The starting design is an antibody Fv that sits against the strands of a PepSY domain-containing protein from Pseudomonadota, making contact mostly through its heavy-chain loops.

Target: MKPILASLTLAFLAAAATQPAHADRMRCAPVPAGQWMAIEKVIAKAEALGYTVRETKKDDGCWKVKGFDRNGAKVSIYLDPASGEIVR

Starting design: VH: QVQLVQSGAEVKKPGASVKVSCKAFGYTFKSDEIHWVRQAPGQGLEWVGWIFPGSGRANYAQKFQGRVTMTRDTSISTAYMELSRLRSDDTAVYYCARDGDWSWWLPIWGQGTMVTVSS VL: DIQMTQSPSSVSASVGDRVTIACRASESISSSLNWYQQRPGKAPQLLIYAASNLQSGVPSRFSGSGSGTDFTLTINSLQPEDFATYYCQQDYTDHSTFGGGTKLEIK

Folding the sequences together gives this model.
């Protein structure tokens, strides 16, 4: 489900004192800024995997995609910024 | 602080086109969808479509396919809705609305733009 | 597209009353149902999202319930500012739709 603040919360739940040991690890491995695939390419990659893409943003070291899966169900997925592979 | 400010009222003849603007303030324009919703006088709300300013992709309600185009200019944080081949039943207040940060619902609305189509 | 049917189309009530408004979807939309309030001459305001969650700043006298096809907005102990028109909206699919509205009038 997608509350008004959920994206901000999901993106940066690495709040200070309670998360440093576990939340320090980003979902995606670090990739230098110049090595991130362009937004157009990440959308094309998600579409090739069968998703309908609504929004994209950078989050937790990944490209994050909001949209629908092949069955029309709401999803958010994370893609590695360099390879475009899905990250869980 | 977050707000959407729309262009002023328009009076148009049947067959013309109208382009309504929606300028965003107080947030990163590219990050959140803009929806367009209209309301004919005395009637309910009718969803027209959305645009995601980050990619420029849009999706339109079936009723408006082929007559509506949604665009944006990210340099001035402004979304647009253009409706062509106007007819009298397109007379309505046209609202833009932003989804919440990564949400699906619409917490932020513009003030509305009255479009009157009369012969 | 998924059709949203609201009932009743209008209701008359007094300050202090409890009012329920129904919204029915033409097919299951899980909990992807939002409620908006619109006062005359104003833009709509979000009240309830995802069937039952109160938007920030909305008084607790408002509540939402339901899933699947049948949804209810409840207003307990009506206040003068609650006399407005209420709309449900499904966001389950890429083609969102609104209900026809329920006008809540002072008796």
């Amino acid at each position: 489900m997608k509350p008004i603040l959920a994206s901000l919360t999901l993106a940066f739940l690495a709040a200070a004192a309670t998360q440093p040991a576990h939340a320090d690890r980003m979902r995606c491995a670090p990739v230098p800024a110049g090595q991130w695939m362009a937004i157009e390419k990440v959308i094309a990659k998600a579409e090739a995997l069968g998703y309908t893409v609504r929004e994209t943003k950078k989050d937790d070291g990944c490209w994050k995609v909001k949209g629908f899966d092949r069955n029309g169900a709401k999803v958010s997925i994370y893609l590695d910024p360099a390879s475009g592979e899905i990250v869980r | 602080q977050v707000q959407l400010v729309q262009s002023g009222a328009e009076v148009k003849k049947p067959g013309a086109s109208v382009k309504v603007s929606c300028k965003a303030f107080g947030y990163t324009f590219k990050s959140d969808e803009i929806h367009w919703v209209r309301q004919a006088p005395g009637q309910g709300l009718e969803w027209v479509g959305w645009i995601f300013p980050g990619s420029g992709r849009a999706n339109y309600a079936q009723k408006f396919q082929g007559r509506v185009t949604m665009t944006r200019d990210t340099s001035i944080s402004t979304a647009y809705m253009e409706l062509s081949r106007l007819r009298s039943d397109d007379t309505a207040v046209y609202y833009c609305a932003r989804d919440g940060d990564w949400s699906w619902w619409l917490p932020i609305w513009g003030q509305g733009t009255m479009v009157t189509v009369s012969s | 597209d998924i059709q949203m049917t609201q009932s009743p189309s209008s209701v008359s009530a007094s300050v202090g009353d409890r009012v329920t408004i129904a919204c029915r979807a033409s097919e299951s939309i899980s909990s992807s149902l939002n409620w908006y309030q619109q006062r005359p001459g104003k833009a709509p305001q979000l009240l309830i999202y995802a069937a039952s969650n109160l938007q920030s700043g909305v008084p607790s006298r408002f509540s939402g319930s339901g899933s699947g096809t049948d949804f209810t907005l409840t207003i307990n102990s009506l206040q003068p500012e609650d006399f407005a028109t209420y709309y449900c909206q499904q966001d389950y699919t890429d083609h969102s739709t609104f209900g026809g509205g329920t006008k809540l009038e002072i008796k």

Residues are numbered sequentially along each chain. Heavy-chain Trp102 and Trp104, in CDR-H3, lie across a largely basic target surface that includes Arg54, Lys57, Lys64, Lys66 and Lys74. Light-chain Asp91 and Asp94 form salt bridges with target Lys74 and Arg54, respectively, while target Glu55 sits near several acidic heavy-chain residues. All structures and binding changes here come from a computational model's assessment of each variant, and none is measured.

Trial 1 makes heavy-chain W102D. The tryptophan rests on target Glu55 to Lys57 and Lys64 to Lys66, and hydrogen-bonds to Ser76. The mutation is predicted to weaken binding and is dropped. The model cannot place this variant reliably, but a small carboxylate probably cannot replace a broad ring, even among lysines.

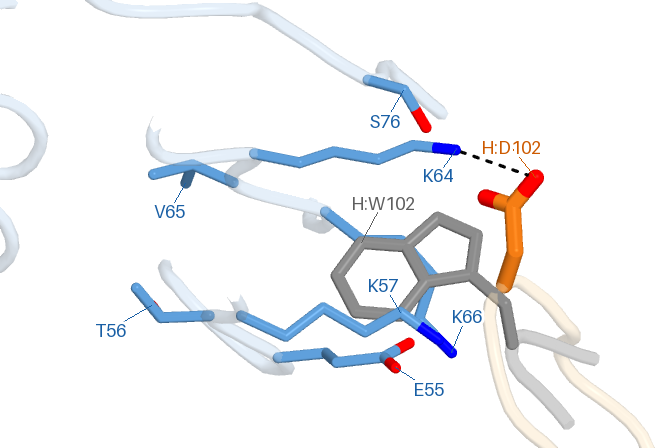
Heavy-chain W102D, with the old side chain in gray, the new one in orange, and target residues including Glu55, Lys64 and Lys66 in blue. The close-ups each come from a single predicted structure, whose polar contacts are dashed; the text goes by what most predictions agree on, which may be fewer bonds.

Trial 2, heavy-chain F52H, changes a CDR-H2 phenylalanine that lies against target Glu55. It comes out far behind in the prediction. No dependable pose emerges, though the smaller, more polar ring may pack less well.

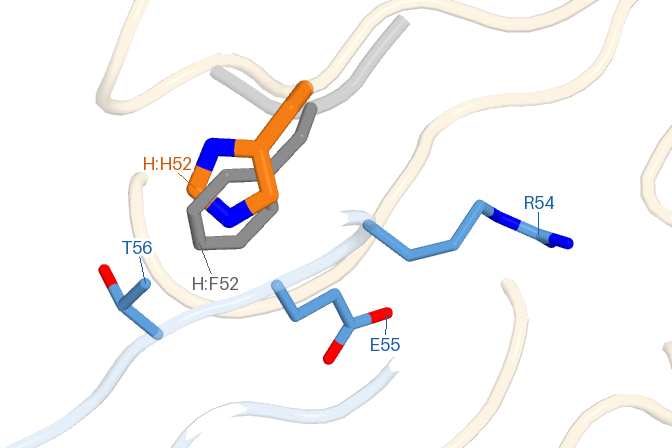
Heavy-chain F52H laid onto the earlier pose, with target Arg54, Glu55 and Thr56.

Trial 3 tests heavy-chain D32I in CDR-H1, where the aspartate sits close to the likewise negative target Glu55. The modelled interaction gets stronger, and this variant becomes the parent sequence. Ile32 packs against Glu55, plausibly replacing repulsion with nonpolar contact. The pose also shifts: heavy-chain Lys30 reaches target Ile39 and Glu40, and heavy-chain Ser31 pairs backbones with target Thr56. In exchange, heavy-chain Glu33 loses its packing and hydrogen bond with target Glu55, and heavy-chain Trp102 its bond to target Ser76.

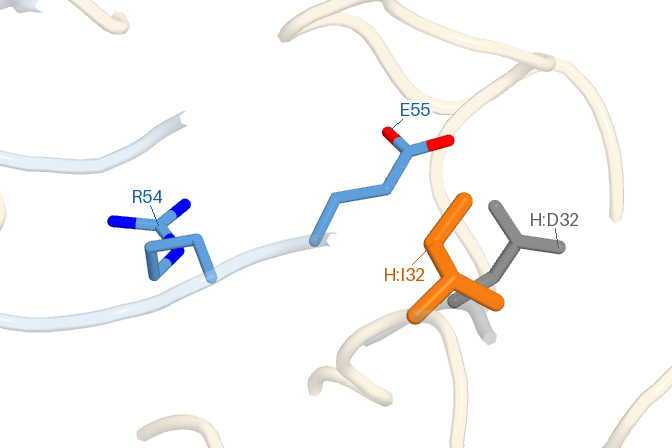
Heavy-chain D32I with target Arg54 and Glu55, the old binder laid onto the new pose.

In trial 4, heavy-chain K30V replaces the lysine that touches target Ile39 and forms a salt bridge with Glu40. Predicted binding is about the same, so the parent sequence stays. Valine keeps the Ile39 contact, suggesting that the salt bridge adds little.

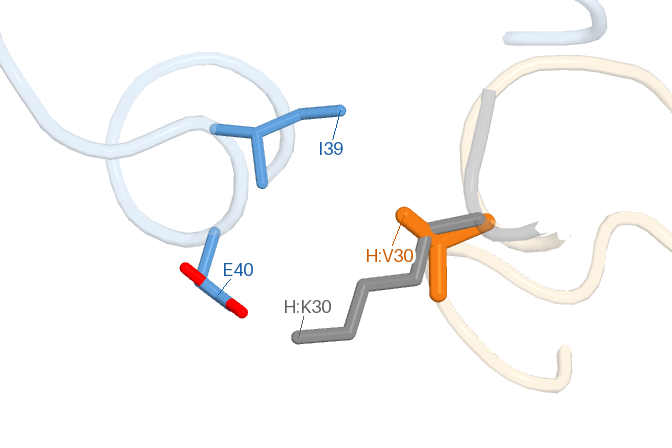
Heavy-chain K30V with target Ile39 and Glu40.

Trial 5, heavy-chain W102G, removes the ring spanning target Glu55 to Lys57 and Lys64 to Lys66. This is predicted to impair binding. Glycine retains only the backbone hydrogen bond to Glu55, so lost packing is the likely cost.

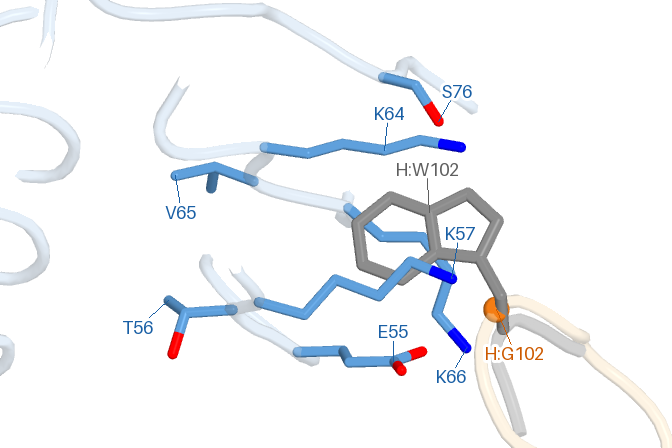
Heavy-chain W102G with target Glu55 to Lys57 and Lys64 to Lys66.

Trial 6 puts a different aromatic ring on those same strands with heavy-chain W102Y. The modelled interaction gets weaker. Tyrosine hydrogen-bonds to target Ser76 and the backbone of Val65 and Lys66, and heavy-chain Asp101 gains a salt bridge with target Lys57. Packing against target Thr56 and Val65 disappears, however, and the added polar contacts apparently do not make up for the smaller ring.

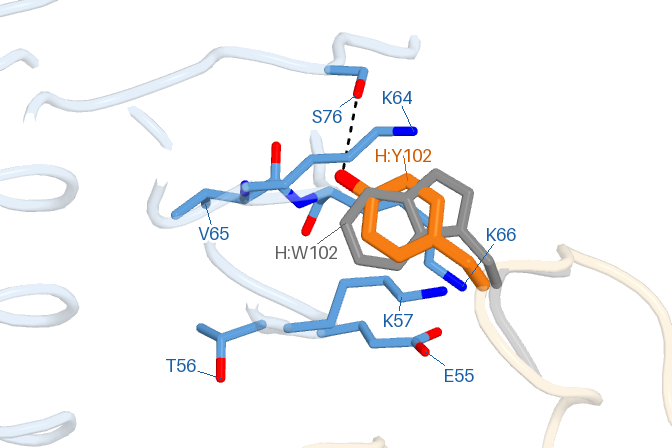
Heavy-chain W102Y with target residues including Thr56, Val65, Lys66 and Ser76.

Trial 7, heavy-chain D101K, reverses the charge of a CDR-H3 residue that only grazes target Glu55. The mutation is predicted to weaken binding greatly. The variant has no trustworthy pose, but repulsion from nearby target lysines such as Lys57 is one possible cause.

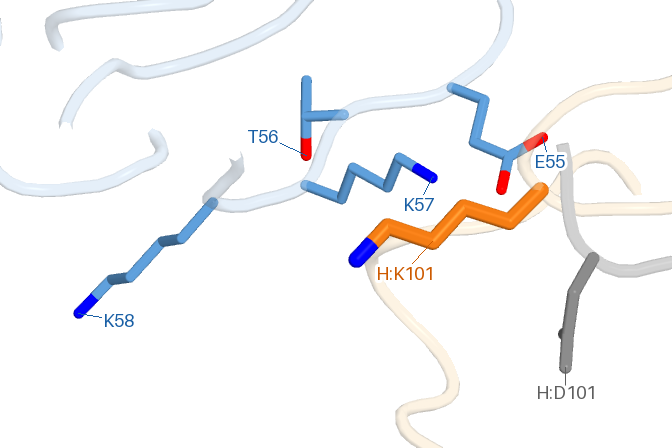
Heavy-chain D101K laid onto the earlier pose, with target Glu55 to Lys58.

Trial 8 makes heavy-chain W50E, at a CDR-H2 tryptophan resting on target Thr52 and Arg54. The variant falls far behind in the prediction, and its placement is uncertain. Glutamate could in principle pair with arginine, yet this site seems to prefer a large, flat ring.

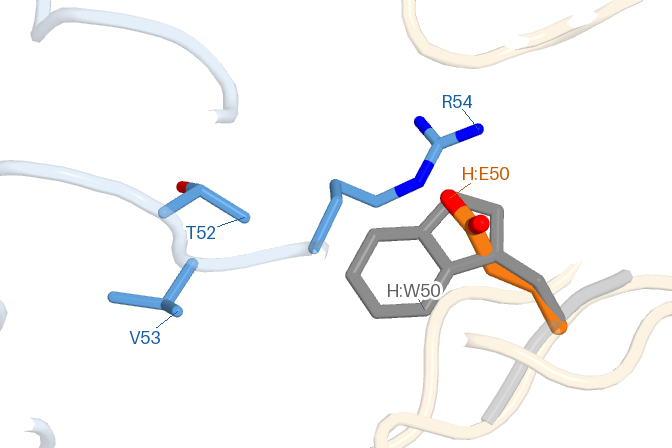
Heavy-chain W50E laid onto the earlier pose, with target Thr52, Val53 and Arg54.

In trial 9, heavy-chain R57L replaces a CDR-H2 arginine that packs against target Thr52 and hydrogen-bonds to it. The mutation is predicted to improve binding and joins the parent sequence. Leucine hardly reaches Thr52, so the contacts do not explain the gain. Shedding a positive charge near a basic surface may help.

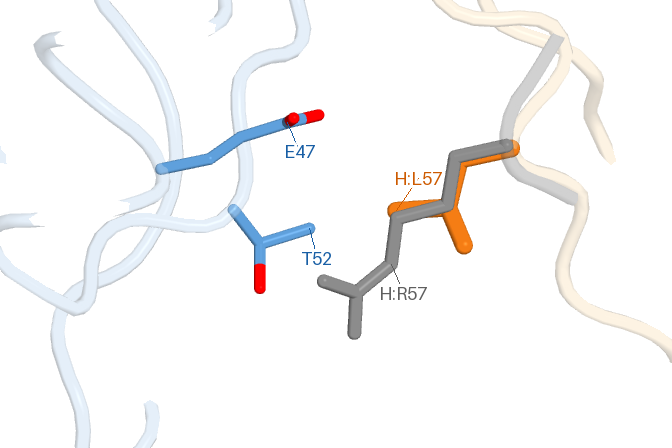
Heavy-chain R57L with target Glu47 and Thr52.

Trial 10, heavy-chain W104Y, alters the tryptophan nestled among target Arg54, Lys66, Gly67, Phe68 and Lys74. The modelled interaction gets much weaker. Tyrosine hydrogen-bonds to the Gly67 backbone, and heavy-chain Asp99 gains a salt bridge with target Lys66, but packing against Arg54 and Gly67 is lost. The site probably needs the full breadth of tryptophan.

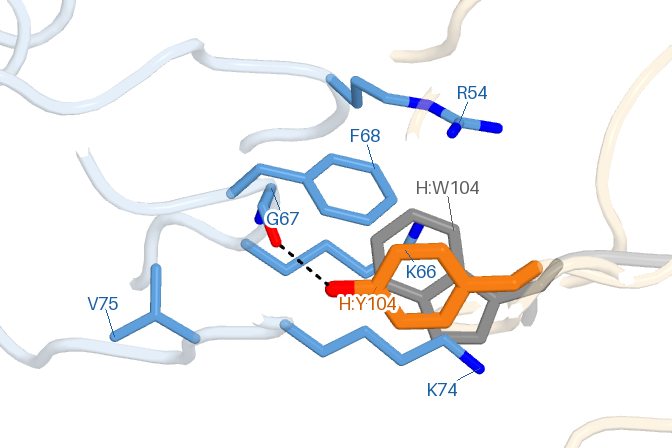
Heavy-chain W104Y with target Arg54, Lys66, Gly67, Phe68 and Lys74.

Trial 11 tests heavy-chain D99N, at a CDR-H3 aspartate in marginal contact with target Lys66. It comes out far ahead in the prediction and is carried forward. Asparagine makes the same faint contact, which leaves the gain unexplained. One possibility is that a neutral amide is easier to bury than a poorly paired carboxylate.

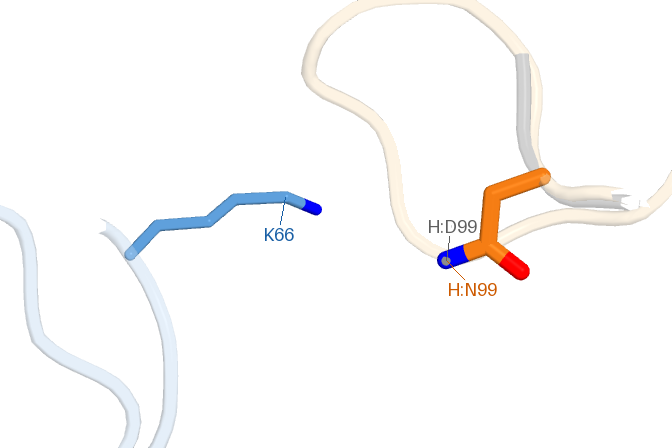
Heavy-chain D99N with target Lys66.

Trial 12 applies heavy-chain W102D to the new parent sequence, where the tryptophan still covers target Glu55 to Lys57 and Lys64 to Lys66. Binding is predicted to weaken. Aspartate keeps the backbone hydrogen bond to Glu55 and forms a salt bridge with Lys64, but the lost packing and a negative charge beside Glu55 likely outweigh that pairing.

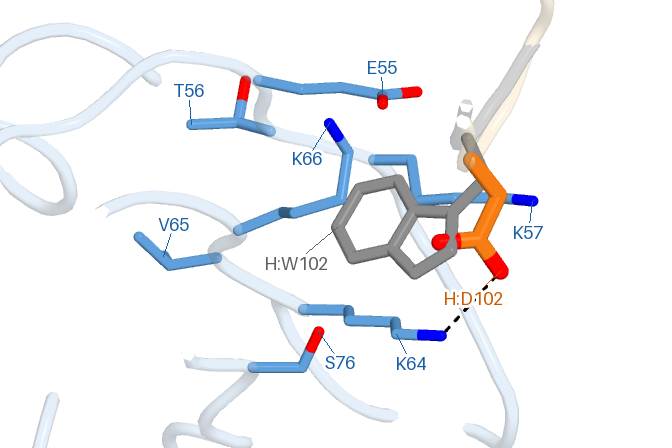
Heavy-chain W102D with target residues including Glu55 and Lys64.

Trial 13, heavy-chain S55R, lengthens a CDR-H2 residue that just brushes Ile43 and Glu47 on the target helix. It is predicted to impair binding severely. Arginine packs against both and forms a salt bridge with Glu47, but heavy-chain Trp50 loses its packing on target Thr52, as does heavy-chain Phe52 on target Glu55. The bulky side chain may unseat its more valuable neighbours.

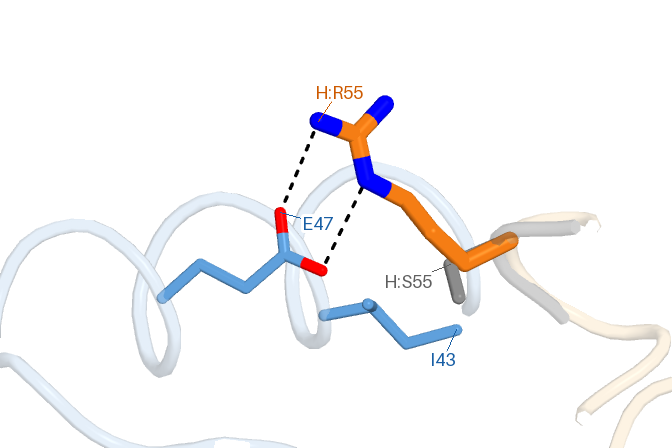
Heavy-chain S55R with target Ile43 and Glu47.

Trial 14 makes heavy-chain W102G in the current parent sequence, taking the ring off the target strands around Thr56 and Val65. The variant comes out behind in the prediction. Again only the backbone hydrogen bond to target Glu55 survives, suggesting that the retained mutations do not make this packing dispensable.

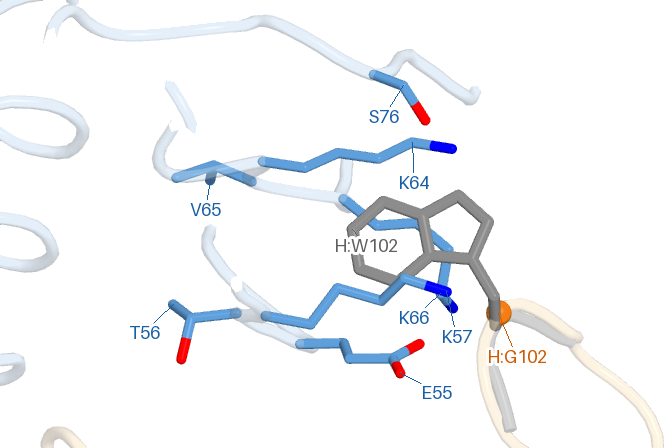
Heavy-chain W102G with target residues including Glu55, Thr56 and Val65.

Trial 15 returns to heavy-chain D101K, with the aspartate now close to the negative charge of target Glu55. The modelled interaction gets weaker. Lysine scarcely contacts Glu55, and light-chain Asp94 loses its salt bridge with target Arg54. The surrounding positive charge may matter more here than the nearest acidic residue.

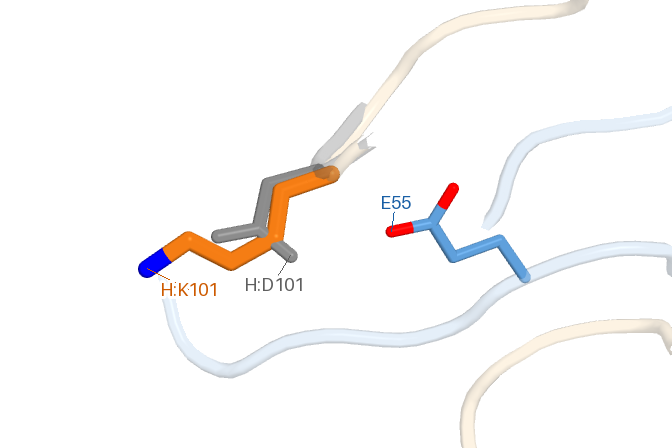
Heavy-chain D101K with target Glu55.

Trial 16, light-chain Y92G, removes a CDR-L3 ring that skims target Phe68 and Lys74. The prediction is essentially unchanged, and the mutation is not kept. Glycine is similarly peripheral, so the ring appears to contribute little.

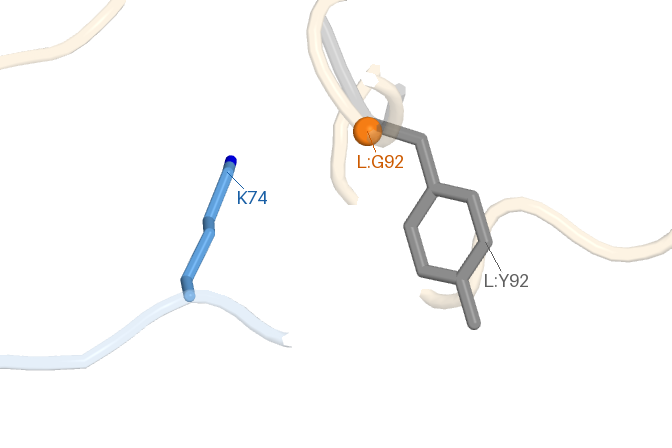
Light-chain Y92G with target Lys74.

The best design carries heavy-chain D32I, R57L and D99N. It comes out far ahead of the starting design in the prediction, with a confidently modelled interface.

Final design: VH: QVQLVQSGAEVKKPGASVKVSCKAFGYTFKSIEIHWVRQAPGQGLEWVGWIFPGSGLANYAQKFQGRVTMTRDTSISTAYMELSRLRSDDTAVYYCARNGDWSWWLPIWGQGTMVTVSS VL: DIQMTQSPSSVSASVGDRVTIACRASESISSSLNWYQQRPGKAPQLLIYAASNLQSGVPSRFSGSGSGTDFTLTINSLQPEDFATYYCQQDYTDHSTFGGGTKLEIK

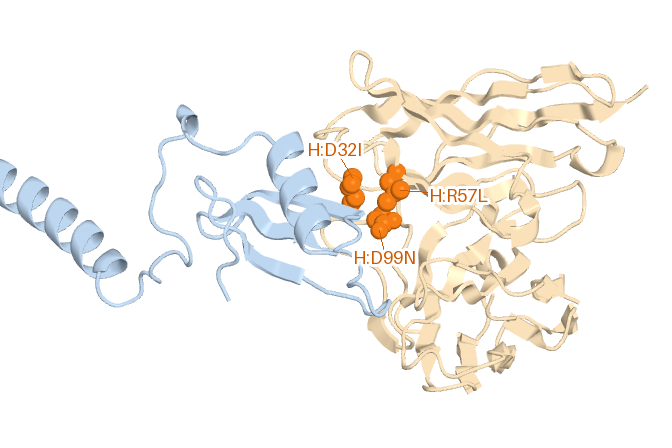
The final complex, with the target in pale blue, the binder in pale orange and the side chains changed by heavy-chain D32I, R57L and D99N as orange spheres.

Against this target, the predictions favor large aromatic side chains lying across the strands. Heavy-chain Trp102 covers target Glu55 to Lys57 and Lys64 to Lys66, and heavy-chain Trp104 fits among target Arg54, Phe68 and Lys74. Even tyrosine falls short at both positions. Heavy-chain Trp50 and Phe52 extend the packing over target Thr52 to Glu55. Around this core, heavy-chain Glu33 and light-chain Asp94 pair with target Arg54, and light-chain Asp91 with target Lys74, although no trial tests these acids.

The preferred charge depends on position. In the heavy chain, the predictions favor nonpolar Ile32 beside target Glu55, uncharged Leu57 and Asn99, small Ser55, and aspartate over lysine at 101. Heavy-chain 30 and light-chain 92 tolerate the mutations tried. The changes to avoid are a positive side chain at heavy-chain 55 or 101, and giving up aromatic packing for an extra hydrogen bond or salt bridge.